The starting design was a 121-residue nanobody set against TsaE, a tRNA threonylcarbamoyladenosine biosynthesis protein from Gammaproteobacteria. Every structure and change in binding here was predicted, with nothing measured.

Target: MKIENELEMLQAGAVFAKGLRPGLLIFLIGDLGAGKTTFVRGVLRALGHVGAVKSPTYNIVEPYELDNQLFYHFDLYRVSDAEELEYMGIRDYLRTDTISFVEWPDKGEGILPVADVVINFTINGTKRVLEMVAK

Starting nanobody: EVQLVESGGGLVQPGGSLRLSCAASGRIFFIIVAGWFRQAPGKGRELVASISNLTDRTYYPDSVEGRFTISRDNAKRMVYLQMNSLRAEDTAVYYCAADILDPGGSESFYWGQGTQVTVSS

Here is the predicted structure of the unmutated complex.
């Protein structure tokens, strides 16, 4: 799937939001600036969230509650040891009644469960390419 | 450069109605999502309605569902809140807010200045 600009990335998130169900774990894989956070923002905007949606690089996790559904947005970029996720209690976030988006999931290898969906973001000049794999 | 300006607040009796308007102006390519927040004295700001231009869906918390209706006119860059069956607990300052793409493709979040709604006999 080719993405031409920010609005199209937001729209891709909005389309993805139509298939959400409680308990989904979504891994977002790609380099800095590949559009991972913009995609998450598109999901949340599609569900009526108004206000900032920034990657929680320092806080690791940001919660959102929309239409009685709890969402978590993780950014593991600054995680140096996957055991840090155990200390923060990440298993308490990843429940059957929550939906979680995880940026930089390789930083949590060994601790994170298998994702339900993996989305690969590739930078191609000013454009982006998305590849979605259900697991 | 983008401005949101609310109007339509005032004093109303319980059970009454008010319609709030929000005019958006400035360098706007696309209003992604717009909403109304309220803030009662001593409380934080609470979302009471939103409308997504990505999906054309509206969202309301339980406290106002069935009584408040958000709508918009994107050509006029207007967002509205129809408030019916008003109660004393609806007394608050009401703020328009929006996430907006500028013509250069940058997204920014904006607040209006607020308009007072008072429900009192």

Numbering runs sequentially along each chain, without an antibody scheme. The nanobody sat across two target helices and the loop from Gly48 to Gly51. Its CDR1 reached from target Leu7 to Val50, while CDR2 hydrogen-bonded to the backbone of target Arg45, Ala46 and Gly48. In CDR3, Asp99 formed a salt bridge with target Arg45, and Glu107 with both Arg41 and Arg45.

The first design changed the binder's valine 33 to leucine and serine 50 to tyrosine. If I had to sum up the prediction in a word, it'd be worse, and by a lot. Val33 had rested against target Arg45, Gly48 and Val50, and Ser50 had hydrogen-bonded to the Gly48 backbone. The variant had no reliable pose. Crowding seemed plausible, though neither swap could be singled out, and the start remained the incumbent.

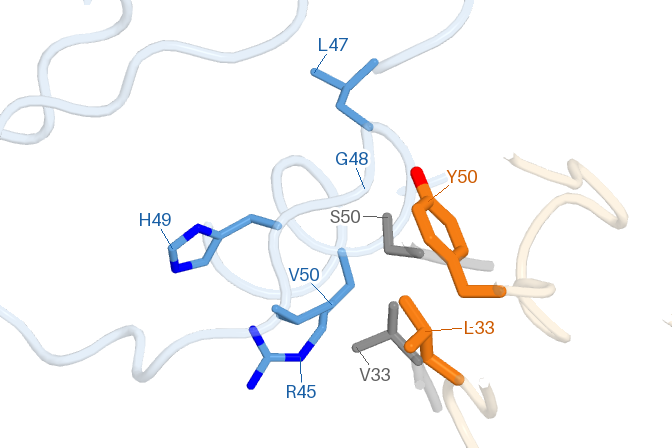
Valine 33 to leucine and serine 50 to tyrosine, with old side chains gray, new ones orange, and target residues including Arg45, Gly48 and Val50 blue. The close-ups each come from a single predicted structure, whose polar contacts are dashed; the text counts only contacts that most of the models share.

For phenylalanine 109 to leucine, the predicted binding outcome against the incumbent was a gain. In CDR3, Phe109 had touched target Val50 and Gly51, whereas leucine kept only Gly51. A smaller hydrophobic side chain may have fitted the loop more comfortably, but the contacts alone didn't explain the gain. This design became the incumbent.

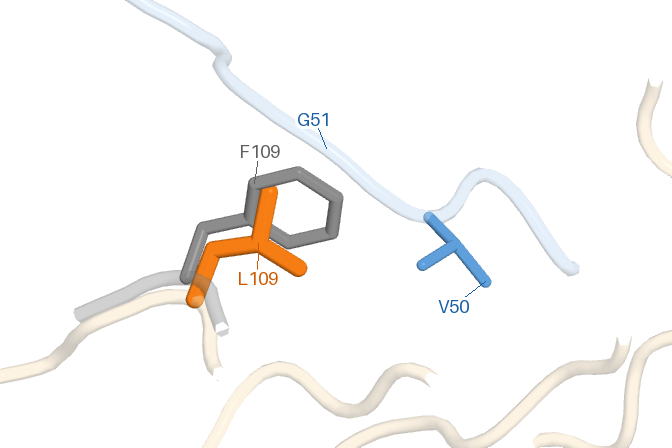
Phenylalanine 109 to leucine, beside target Val50 and Gly51.

Next came phenylalanine 29 to lysine with phenylalanine 30 to methionine. Between incumbent and variant, the better predicted binder was the variant. Both CDR1 rings had leaned on target Leu7. Met30 kept that contact, while Lys29 had no lasting partner. Binder Val33 also picked up target His49, and binder Leu101 lost target Glu6. Flexible methionine may have suited Leu7 while lysine faced solvent, but the swaps weren't separated. Both joined Leu109 in the new incumbent.

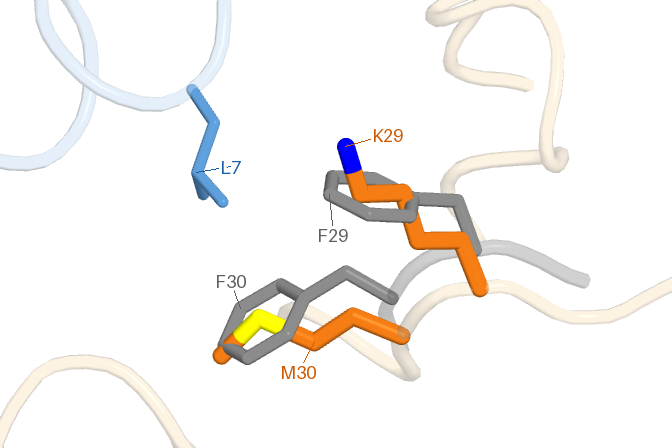
Phenylalanine 29 to lysine and phenylalanine 30 to methionine, with target Leu7.

What methionine 30 to phenylalanine plus valine 33 to isoleucine did to predicted binding was reduce it. Phe30 still met target Leu7, but Ile33 lacked valine's contact with target His49. Binder Ser50, Ser52 and Leu54 also lost their packing against target Gly48, Ala46 and Arg45, respectively. The extra bulk may have nudged CDR2 outward. Neither swap was kept.

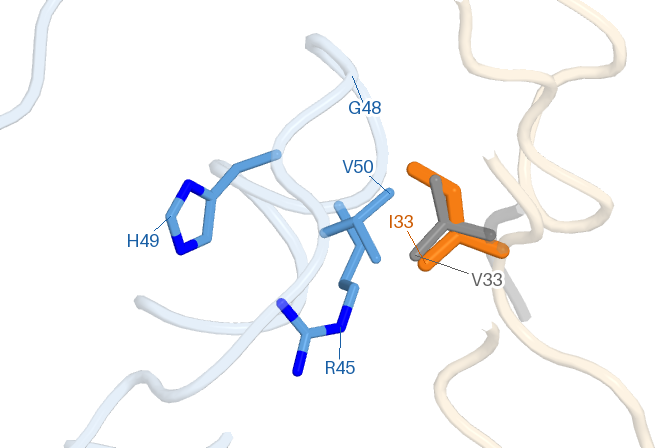
Valine 33 to isoleucine, among target Arg45, Gly48, His49 and Val50.

Another design paired methionine 30 to phenylalanine with glutamate 107 to alanine. In a couple of words, the prediction was much worse. The contact with target Leu7 survived, but alanine gave up both of glutamate's salt bridges and only grazed target Arg41. Binder Asp99 gained a bridge to Arg41 while losing its hydrogen bond to target Gly51, and binder Arg57 lost its bridge to target Asp67. The incumbent stayed.

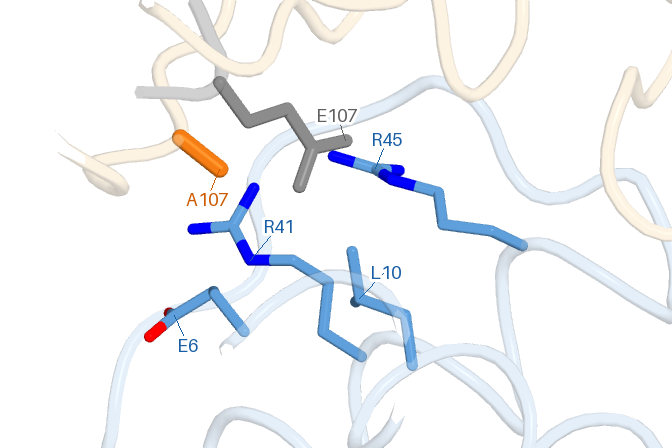
Glutamate 107 to alanine, near target Glu6, Leu10, Arg41 and Arg45.

With glutamate 107 to alanine alone, the computed outcome relative to the incumbent was a loss. The swap removed an acid from beside target Glu6, but also the bridges to target Arg41 and Arg45, which apparently outweighed that repulsion. Glu107 was retained. The milder drop here suggested that Phe30 had added to the cost of the preceding pair.

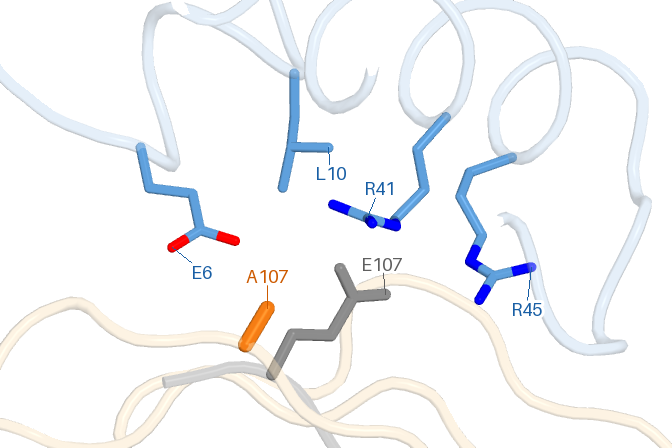
Glutamate 107 to alanine as a single swap, with target Glu6, Arg41 and Arg45.

Between the incumbent and a design changing serine 50 to glycine, the better predicted binder was the incumbent, by a wide margin. Serine had both nestled against target Gly48 and hydrogen-bonded to its backbone, while glycine hardly reached it. A target glycine offers only backbone to grip, which was probably why a short hydroxyl side chain suited this spot.

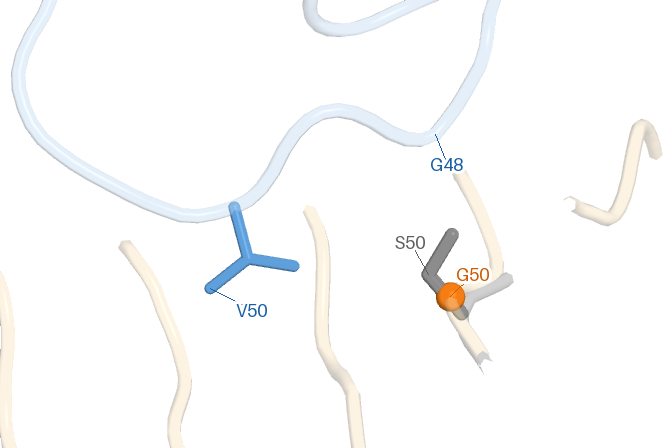
Serine 50 to glycine, next to target Gly48 and Val50.

What valine 33 to lysine did to modelled binding was reduce it sharply. Valine had been tucked among target Arg45, Gly48, His49 and Val50, and the variant couldn't be placed with confidence. A long, positive side chain likely fitted badly in a tight space beside an arginine, so valine stayed.

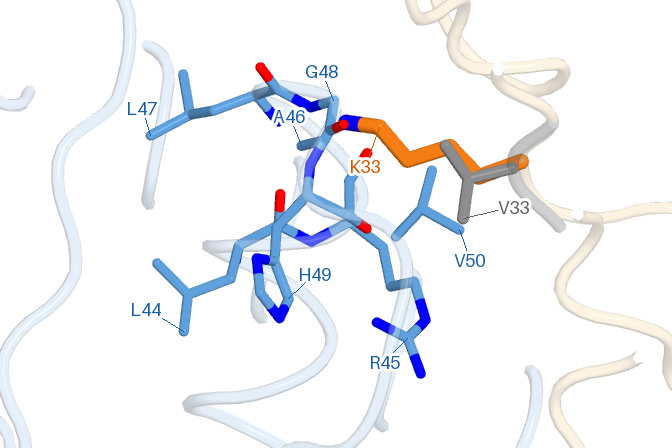
Valine 33 to lysine, overlaid on the earlier design's pose beside target Leu44 through Val50.

Then came isoleucine 32 to valine with alanine 97 to valine. My short summary of that prediction would be far worse. Position 32 still touched target Arg45, and Val97 pressed on target Val50, which alanine had only brushed. However, binder Val33 lost target His49, and binder Ser50 lost its packing on target Gly48. The fit to the loop may have shifted, though these modest changes didn't fully explain so large a drop. Both swaps were discarded.

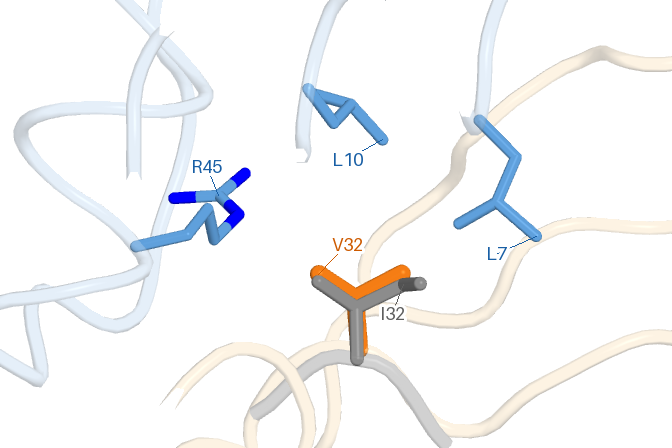
Isoleucine 32 to valine, with target Leu7, Leu10 and Arg45.

For serine 52 to aspartate together with serine 106 to arginine, the predicted outcome against the incumbent was a heavy loss. Ser52 had hydrogen-bonded to the target's Arg45 backbone and sat against Ala46, while Ser106 had only skimmed target Glu6. No dependable pose emerged, and neither swap was kept. I suspected the more closely engaged position 52, but the pair couldn't establish that.

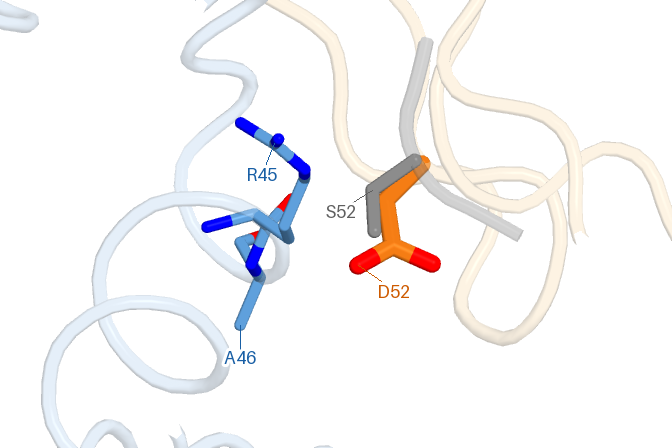
Serine 52 to aspartate, superimposed on the earlier design's pose near target Arg45 and Ala46.

Of the incumbent and a design changing serine 52 to tryptophan, the one expected to bind better was the incumbent, by far. A large indole replaced the hydroxyl that had reached the target's Arg45 backbone, and no convincing arrangement was found. There was probably too little room at the end of that helix.

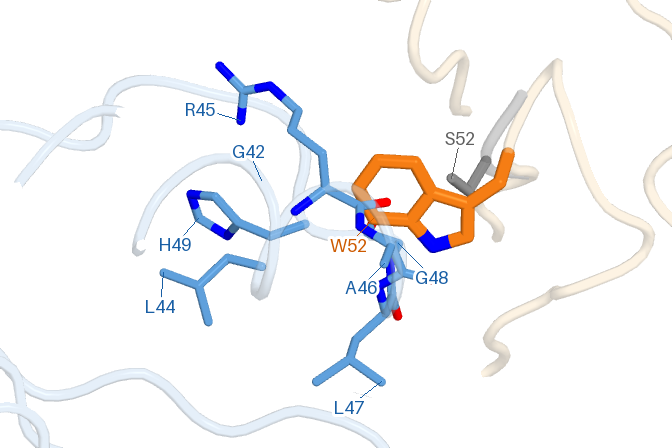
Serine 52 to tryptophan, laid onto the earlier design's pose by target Arg45, Ala46 and Leu47.

What leucine 54 to threonine did to predicted binding was cut it severely. This CDR2 leucine had spanned both target helices, touching Leu10, Ala14 and Arg45. Threonine, shorter and more polar, presumably couldn't cover that greasy patch, although its pose was too uncertain to tell. Leu54 stayed.

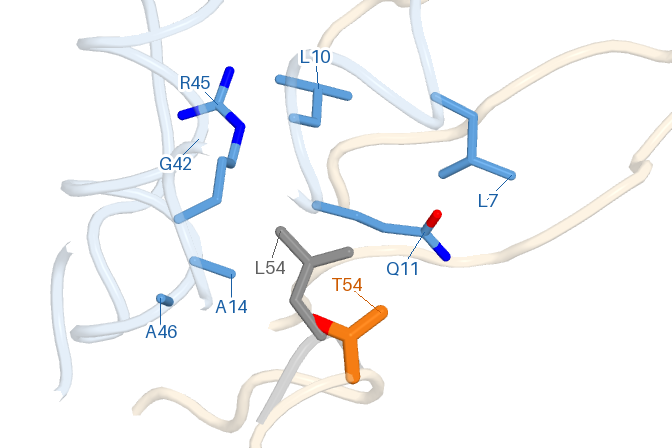
Leucine 54 to threonine, overlaid on the earlier design's pose among target Leu10, Ala14 and Arg45.

If I had to sum up aspartate 99 to glutamate, the computed verdict would be much worse. Glutamate kept the packing and salt bridge with target Arg45 and the hydrogen bond to the Gly51 backbone. Elsewhere, though, binder Glu107 lost its bridge to target Arg41, and binder Leu54 and Leu109 came off target Leu10 and Gly51, respectively. Accommodating the extra methylene may have displaced the rest of the interface. The incumbent held.

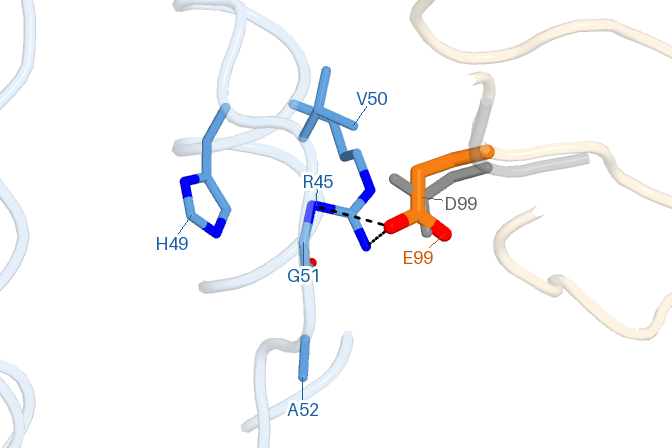
Aspartate 99 to glutamate, beside target Arg45, Val50 and Gly51.

The modelled outcome for serine 52 to glutamate, compared with the incumbent, was a large loss. Serine's contacts with target Arg45 and Ala46 gave way to a complex with no trustworthy pose, so serine stayed. An acid near arginine can look attractive, but the hydrogen bond here had been to backbone. Taken with aspartate and tryptophan, this suggested a need for something small and uncharged.

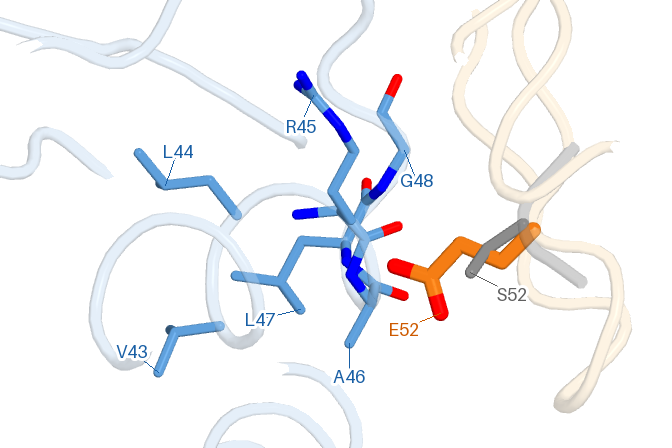
Serine 52 to glutamate, placed on the earlier design's pose alongside target Val43 through Gly48.

A further design combined valine 33 to isoleucine with serine 106 to aspartate. Of the two, incumbent and variant, the better predicted binder was the incumbent. Ile33 again missed target His49, and binder Ser50 and Ser52 again lost packing, a repeat that pointed toward isoleucine without isolating it. Asp106 also put a negative charge near target Glu6, where serine had made only glancing contact.

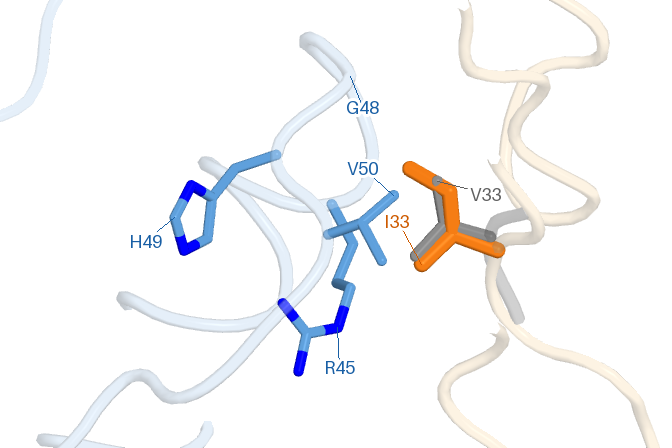
Valine 33 to isoleucine, shown with target Arg45, Gly48, His49 and Val50.

The best design overall carried phenylalanine 29 to lysine, phenylalanine 30 to methionine and phenylalanine 109 to leucine. It was predicted to bind far better than the start, with moderate confidence in the modelled interface.

Final nanobody: EVQLVESGGGLVQPGGSLRLSCAASGRIKMIIVAGWFRQAPGKGRELVASISNLTDRTYYPDSVEGRFTISRDNAKRMVYLQMNSLRAEDTAVYYCAADILDPGGSESLYWGQGTQVTVSS

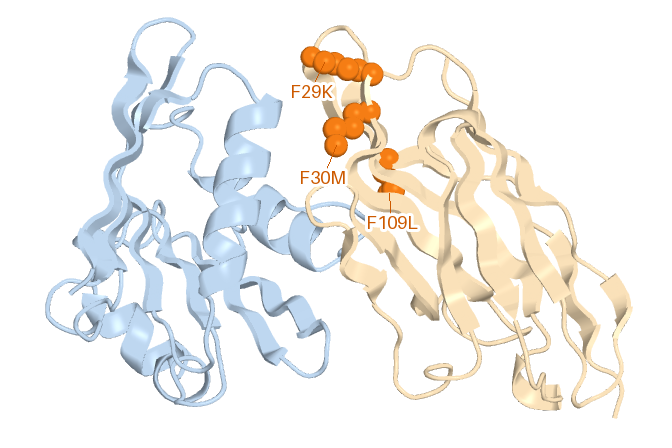
The whole final complex, with the target pale blue, the binder pale orange and side chains that differ from the start as orange spheres.

For this target, the predictions favored a close fit around Arg45 and the loop after it. On the binder, that meant small hydrogen-bonding serines at 50 and 52, a compact valine at 33, and a hydrophobic leucine at 54 across the helices. They also favored acids facing the target's arginines, specifically the shorter aspartate at 99 and glutamate at 107. At the edges, leucine at 109 and the Lys29 and Met30 pair were preferred to phenylalanines. The things to avoid were added bulk or charge at 33 and 52, losing the hydroxyl at 50, a short polar residue at 54, a longer acid at 99, and removing the charge at 107.